Reading a nanobody interface on a HicB-family antitoxin

The target is a HicB-family antitoxin of a type II toxin-antitoxin system, from Photobacterium kishitanii; the sequence may be one domain of it. HicB proteins typically neutralise a partner toxin, HicA.

Target sequence: MKYLYPVAIELGDEKTAYGVCFPDLDGCFTAGDTYDEALINAPDAIDMYLEDLADNGKTPPIPTKIEAHINDPEYVVFLWSIIEIDVSPYMGGQ

The binder is a nanobody, a single antibody domain, numbered here sequentially along the chain shown.

Starting binder sequence: QVQLQESGGGLVQAGGSLRLSCAASGNISRIFVHGWYRQAPGKEREFVAAIFARGFTKYADSVKGRFTISRDNAKNTVYLQMNSLKPEDTAVYYCASASGKYWGQGTQVTVSS

Backbone model:
């Protein structure tokens, strides 16, 4: 079973990293030194977050669609992508 | 290596305010996402607030409108202004990098009724 999570990446520069957050995963953050590195780091951050939820008896949040977020003024300086995650390891029962 | 040092915790009555500070030092040539987390006795650690390099902020629903995270980049210091404190805000508050690699030792906040 695979979920598609929207990911928002704040552009960095020579002094700042590219910060990563996920509108559906409250408290899940990562970063990279480049856009590509931030995007590469994103799946691992999601997996750690979902593993922690599963350890506490919670199932993966159902993803919202990226279209719900791309015009949100809170995120105006962010770039958007979508990360596919196999959530089967984190689903309870069955 | 990056070191994070919290300060500003203490005992306060319900309805009161505290300001936590998190000073970063060490190999900090790149500014990255900083966050505040808290853990009450017998409970899971929970997210409180985060601030991104360019000032984007996120808050847990339980603290929205009461807590404000901010950063002074010249001092490499992140602040958490906590207003309208409630007994349920009692916890050890940890400053952390967004990647989770670096954590402070924590500062106790106790809110009495």
């Amino acid at each position: 079973m695979k979920y598609l999570y929207p990911v928002a990446i704040e552009l960095g520069d020579e002094k700042t990293a590219y910060g990563v957050c996920f509108p559906d995963l409250d408290g899940c953050f990562t970063a990279g030194d480049t856009y590509d590195e931030a995007l590469i780091n994103a799946p691992d951050a999601i997996d750690m977050y979902l593993e922690d939820l599963a350890d506490n008896g919670k199932t993966p949040p159902i993803p919202t669609k990226i279209e719900a977020h791309i015009n949100d003024p809170e995120y105006v300086v962010f770039l958007w992508s979508i990360i596919e995650i196999d959530v089967s390891p984190y689903m309870g029962g069955q | 290596q990056v070191q994070l040092q919290e300060s500003g915790g203490g005992l306060v009555q319900a309805g009161g305010s505290l300001r936590l500070s998190c000073a970063a030092s060490g190999n900090i040539s790149r500014i990255f996402v900083h966050g505040w987390y808290r853990q009450a006795p017998g409970k899971e650690r929970e997210f409180v607030a985060a601030i991104f390099a360019r000032g984007f902020t996120k808050y847990a629903d339980s603290v929205k409108g009461r807590f404000t995270i901010s950063r002074d980049n010249a001092k490499n210091t992140v602040y958490l202004q906590m207003n309208s404190l409630k007994p349920e805000d009692t916890a050890v508050y940890y400053c952390a990098s967004a990647s989770g690699k670096y954590w402070g030792q924590g500062t106790q906040v106790t809110v009495s009724s």

Every structure and every verdict on binding below is computed; nothing has been measured at the bench.

The site mixes greasy and charged surface. On the target, F29 and F78 offer aromatic faces, C21 and G19 lie on a strand between polar neighbours, and E10, D33 and E74 supply negative charge. In the starting model, the binder's F52 rests on E10, G19, V20, C21, F29 and F78, while its F56 lies against E74, Y75 and F78. R30 forms a salt bridge with D33, and K58 meets F29 and Y75. From the framework, Y37 hydrogen-bonds to the backbone of G27, and F47 covers D26, G27 and F29. Each step below is compared with the reference, meaning the best predicted design so far.

The first step is S99N, in CDR3. S99 has no steady contact with the target. The variant outperforms the starting design in silico, so N99 enters the reference. The new asparagine only grazes T30 and A31. Its longer polar side chain may help at this edge, but contacts this slight leave most of the gain unexplained.

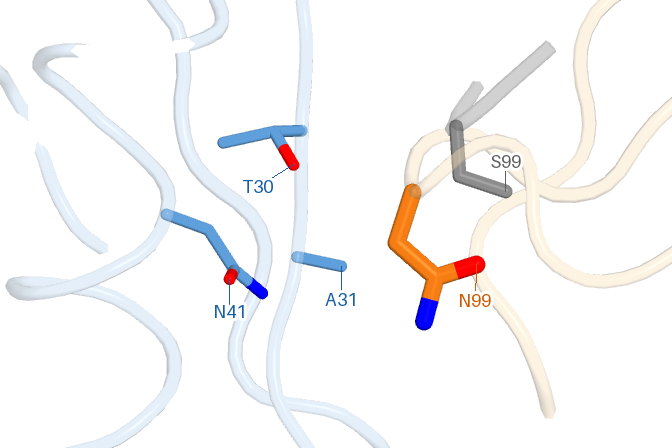
S99N in close-up, with the old side chain in gray, the new one in orange and the target's T30, A31 and N41 in blue. Throughout, dashed lines are the polar contacts of just the one model drawn; the description keeps to bonds found in a majority of the models.

The next step is F56S, in CDR2, where F56 lies against the target's E74, Y75 and F78. This variant is a poorer predicted binder, and F56 stays. S56 hydrogen-bonds to E10 through both backbone and side chain and still touches F78, but contact with E74 and Y75 is gone. Elsewhere, R30 and I31 lose some of their hold. The likely cost is the large aromatic surface, which a small serine cannot replace.

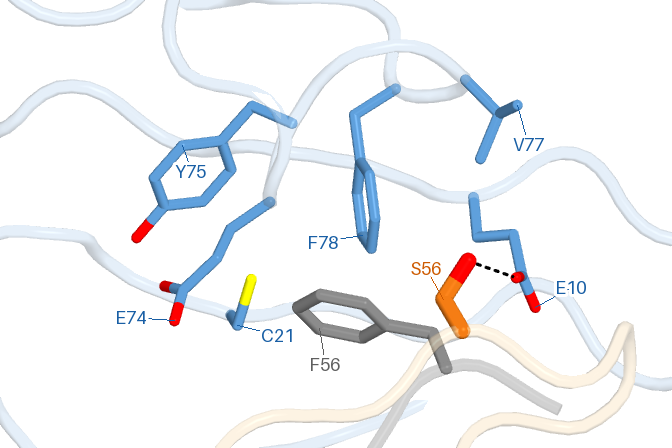
F56S beside the target's E10, E74, Y75 and F78.

Three neighbouring CDR2 substitutions come together next: F52L + A53P + R54A. F52 covers the strand and both target phenylalanines, A53 touches T16 and pairs through its backbone with E10, and R54 forms a salt bridge with D13 and hydrogen-bonds to the backbone of L11. The trio scores above the reference in the predictions, and all three are carried forward. L52 keeps E10, G19, C21, F29 and F78, P53 rests on A17 and G19, and A54 holds E10 through a backbone hydrogen bond. The arginine's salt bridge is given up, so the gain may reflect a compact, nonpolar fit, though no single substitution can be credited.

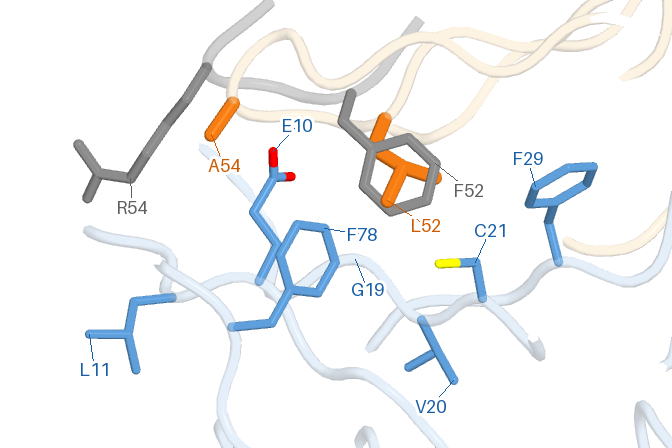
F52L and R54A near the target's E10, L11, G19, C21, F29 and F78.

F56Y follows. In the new reference, F56 touches E74, Y75 and F78, and its backbone hydrogen-bonds to E10. Predicted binding is unchanged, and F56 remains. Y56 keeps the backbone bond and the contact with F78, trading E74 and Y75 for E10. Both side chains are large and aromatic, which probably explains the small difference.

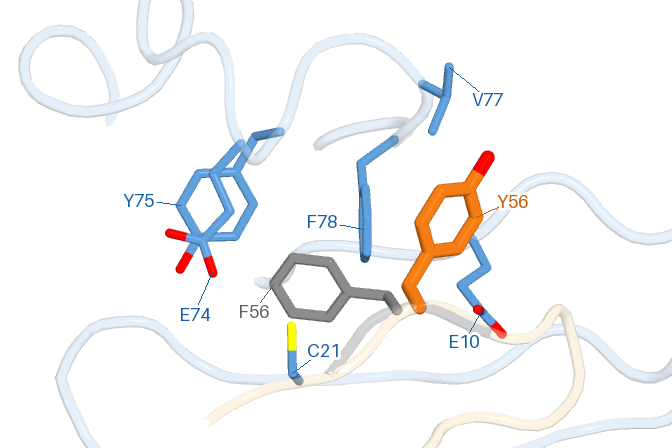
F56Y beside the target's E10, E74, Y75 and F78.

N99K returns to CDR3, where N99 now rests on A45 of the target. The lysine variant scores level with the reference, which keeps its asparagine. K99 comes only lightly near T30, A31 and N41, while R30 gains hydrogen bonds to the backbone of D13 and D33. Losing one contact while gaining others may simply balance out.

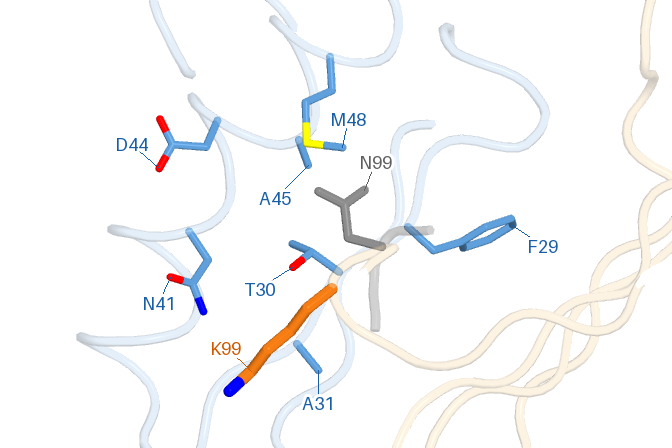
N99K near the target's T30, A31, N41 and A45.

F56S is then made again, this time with L52, P53 and A54 around it. F56 still lies against E74, Y75 and F78. Here the substitution brings a predicted gain, and S56 joins the reference. Serine again bonds to E10 through backbone and side chain and touches F78. In addition, K58 now hydrogen-bonds to the backbone of E74 and reaches F78. Those lysine contacts, absent when the same substitution was made earlier, may offset the lost aromatic surface.

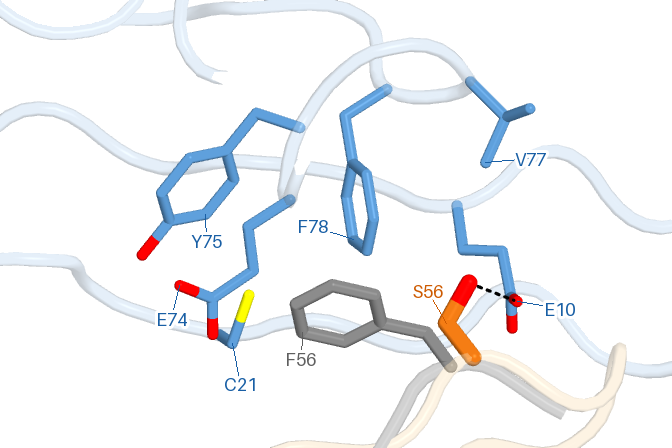
F56S in the changed CDR2 loop, with the target's E10, E74, Y75 and F78.

A98V concerns a CDR3 alanine that touches F29. In silico, it makes no real difference, and A98 stays. V98 makes only marginal contact with T30 and A31. Both residues are small and nonpolar, so a similar result is unsurprising.

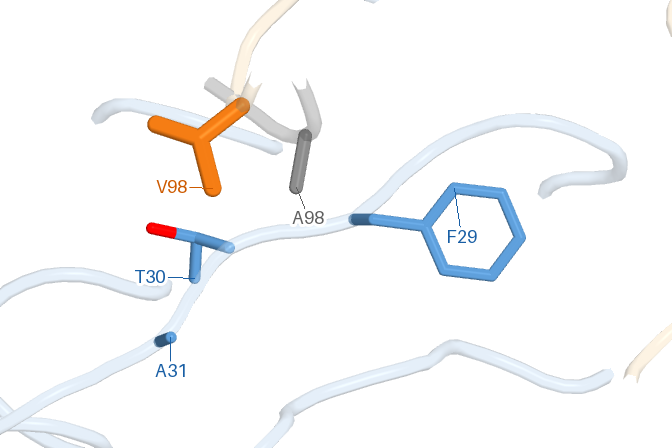
A98V near the target's F29, T30 and A31.

V33T alters a CDR1 valine resting on F29. The variant underperforms the reference in silico, and V33 is retained. T33 still touches F29, and I31 even gains backbone hydrogen bonds with K15 and A17, but K58 loses F78. Valine and threonine are close in size, so the likely fault is a polar group facing an aromatic ring.

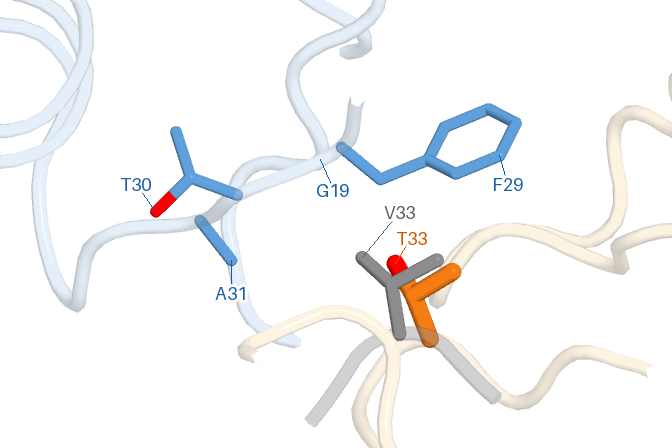
V33T near the target's G19, F29, T30 and A31.

R30F + L52G + S56R changes three contact positions at once. R30 forms a salt bridge with D33 and hydrogen-bonds to the backbone of E14, L52 covers E10, G19, F29 and F78, and S56 holds E10 and touches F78. The predicted loss is large, and none of the three is kept. The model finds no reliable placement for this variant, so there are no new contacts to read. Losing both the positive charge at 30 and the nonpolar side chain at 52 is a plausible cause, but the shares cannot be separated.

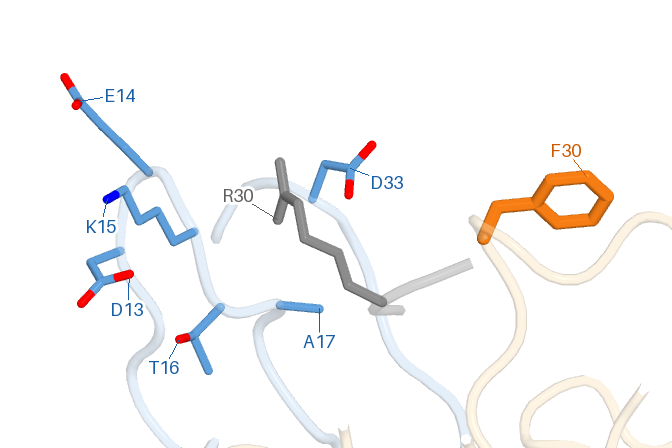
R30F, with the variant laid onto the earlier design's pose, near the target's D13, E14 and D33.

L52V + S56W + K58L also replaces three CDR2 contacts. L52 and S56 act as just described, while K58 touches F29, Y75 and F78 and forms a salt bridge with E74. This combination falls far below the reference in predicted binding, which stands as it was. Once more no trustworthy pose emerges. Leucine cannot pair with E74 as lysine does, which may contribute, though the other two substitutions may matter as much.

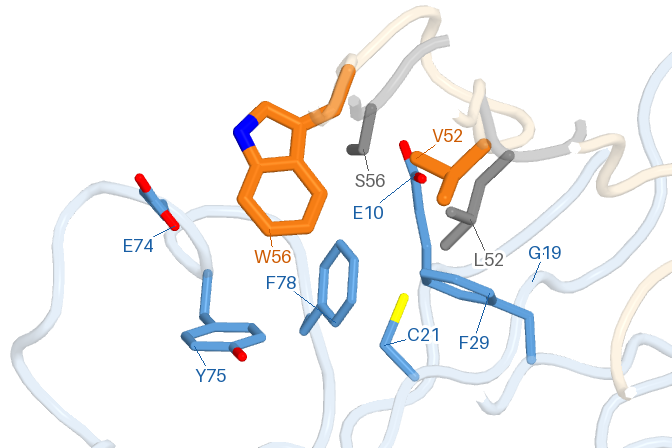
L52V and S56W near the target's E10, G19, F29, E74 and F78.

V33I + A50R changes two binder residues that both rest on F29. Predicted binding is sharply reduced, and both original residues stay. I33 has no steady contact. R50 touches C21 and F29 and forms a salt bridge with E74, while K58 loses F29 and its hydrogen bond to the backbone of E74. The large arginine may crowd the lysine that already serves E74, so the new salt bridge brings no net benefit.

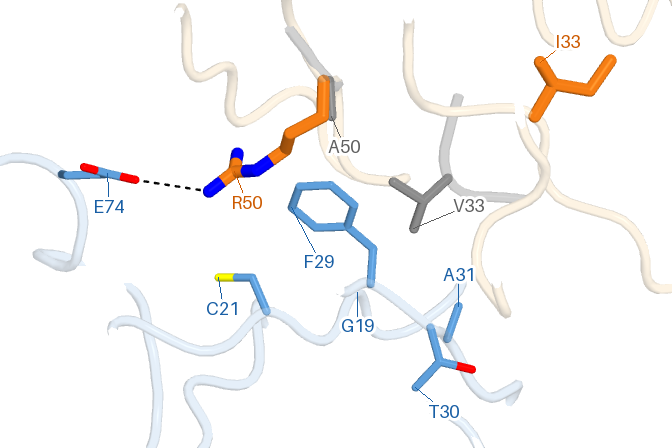
V33I and A50R near the target's C21, F29 and E74.

R30Q + S56R + A98V follows. R30 pairs with D33, S56 with E10, and A98 touches F29. The trio is a far poorer predicted binder, and nothing is carried forward. Q30 loses steady contact, R56 hydrogen-bonds to the backbone of E74 and V76, and V98 only brushes F29 and T30. Neutral glutamine cannot replace arginine's charge opposite D33, a likely part of the loss, but the trio does not isolate it.

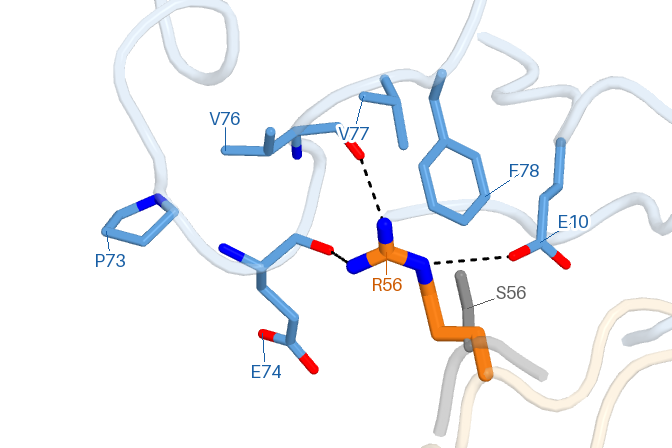
S56R, from the three-substitution variant, near the target's E10, E74, V76 and F78.

S56R is next made alone, replacing the serine that bonds to E10 and touches F78. It scores below the reference in the predictions, and S56 stays. R56 hydrogen-bonds to the backbone of E74 but leaves E10 and F78. A54 loses its backbone bond to E10, and K58 loses E74 and F78. Two positive side chains probably compete for the same small area.

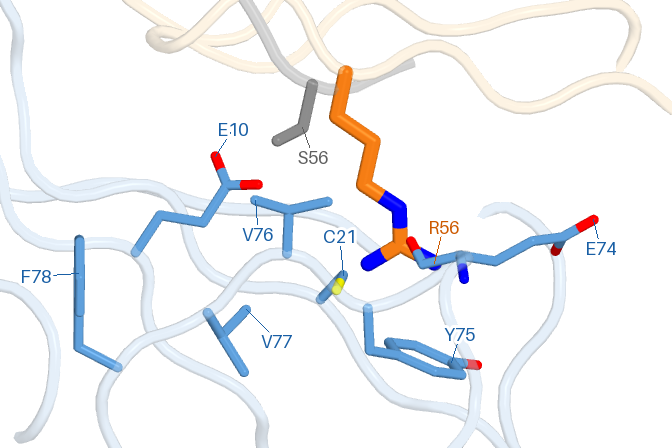
S56R alone, near the target's E10, E74 and F78.

V33I + L52F + S56F brings larger nonpolar side chains to three positions. V33 touches F29, L52 covers the strand and both target phenylalanines, and S56 holds E10. The result is a large predicted loss, and the reference is unchanged. The aromatics do make broad contact: F52 regains V20 and C21, and F56 regains E74 and Y75. However, K58 loses its hydrogen bond to E74 and its contact with F78. Extra bulk may displace the lysine; which substitution matters most is unclear.

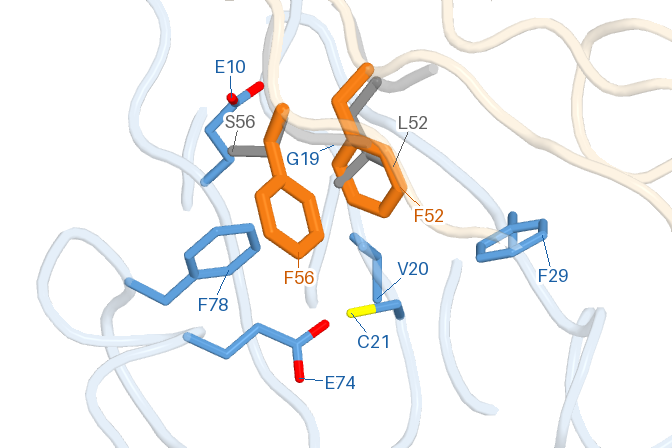
L52F and S56F near the target's E10, V20, C21, F29, E74 and F78.

I28T + A98E pairs a CDR1 residue that has no steady contact with a CDR3 alanine that touches F29. The pair is a better predicted binder, and both substitutions enter the reference. T28 still makes no steady contact. E98 lies against F29 and T30, and N99 gains a backbone hydrogen bond with F29 and contact with M48. A polar side chain beside T30 may suit this edge, but the pair is not separated.

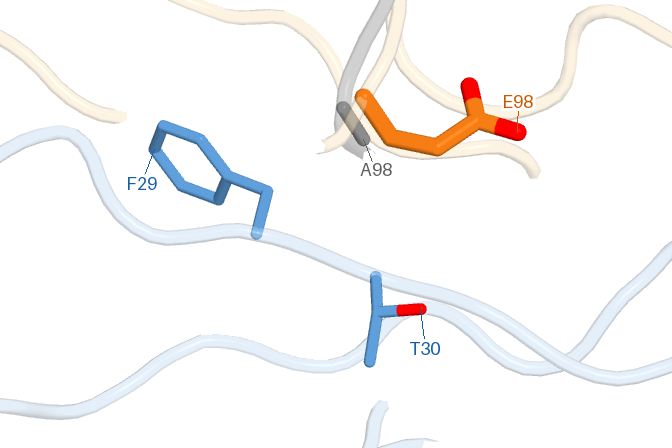
A98E near the target's F29 and T30.

R30Y + A54P + K58R changes a salt bridge to D33, a backbone bond to E10, and the lysine that serves E74. Predicted binding is reduced, and all three original residues stay. Y30 loses steady contact. P54 touches E10, L11, T16, A17 and Y18 but lacks the backbone bond, while R58 keeps most of the lysine's contacts and adds a salt bridge with E74. Loss of charge opposite D33 is one likely cause, inseparable here from the change at 54.

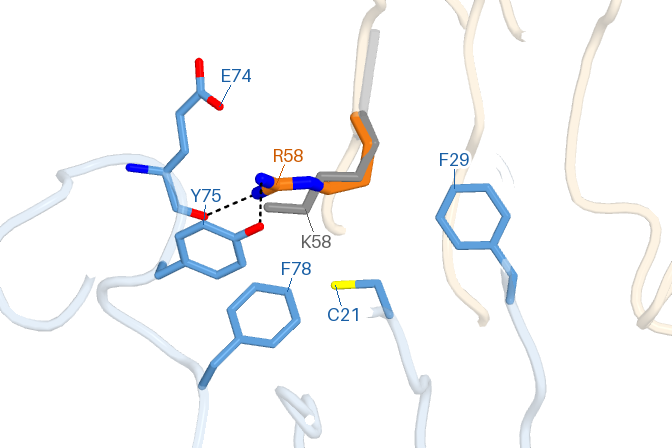
K58R near the target's F29, E74, Y75 and F78.

V33I is now made alone, at the valine resting on F29. The variant underperforms in silico, and V33 remains. I33 has no steady contact, E98 loses F29 and T30, and N99 loses M48. One additional carbon may be more than this spot accommodates.

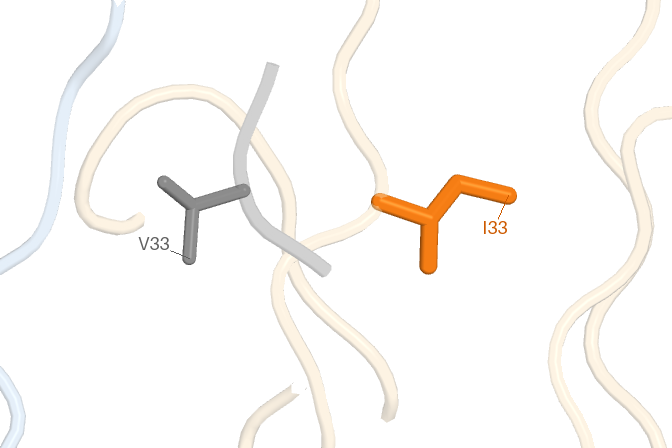
V33I, with the earlier binder laid onto the new pose; no target residue is close enough to be drawn.

P53K replaces a proline that rests on A17 and G19. A large predicted loss follows, and P53 stays. K53 gains a backbone hydrogen bond to E10 and keeps A17, but loses G19, and N99 loses M48. A long charged side chain probably suits these small residues less well than compact proline.

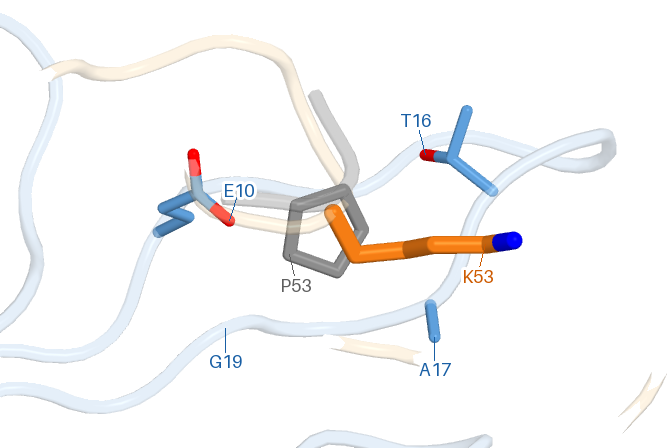
P53K near the target's E10, A17 and G19.

The best predicted design is therefore the reference carrying I28T, F52L, A53P, R54A, F56S, A98E and S99N. It scores far above the starting design in silico, and its modelled interface is confident.

Final binder sequence: QVQLQESGGGLVQAGGSLRLSCAASGNTSRIFVHGWYRQAPGKEREFVAAILPAGSTKYADSVKGRFTISRDNAKNTVYLQMNSLKPEDTAVYYCASENGKYWGQGTQVTVSS

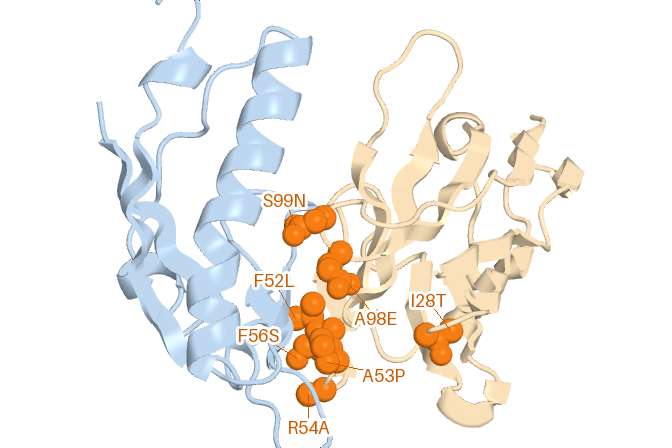
The whole final complex, with the target in pale blue, the binder in pale orange and the side chains that differ from the start shown as orange spheres.

Taken together, the predictions favor a compact, mostly nonpolar centre ringed by a few well-placed charges. At the centre, V33 suits F29: both the more polar threonine and the larger isoleucine are poorer alone. Small A50 also touches F29, and arginine there fails alongside V33I. L52 spans E10, F29 and F78; glycine, valine and phenylalanine fare badly there, but always in company. P53 fits against A17 and G19, where lysine is clearly disfavored. A54 keeps a backbone bond to E10, though its value is tested only in groups.

Around that centre, the predictions favor a positive R30 opposite the target's D33 and a positive K58 near E74, with the caution that both were changed only in combinations. Position 56 depends on its surroundings: serine loses to phenylalanine beside the original loop but wins beside L52, P53 and A54, and arginine is poorer there. In CDR3, asparagine at 99 improves on serine and is matched by lysine, while glutamate at 98 is favored only together with I28T. What to avoid is bulk or charge that disturbs K58 or the small A17 and G19 surface, even when it adds contacts of its own.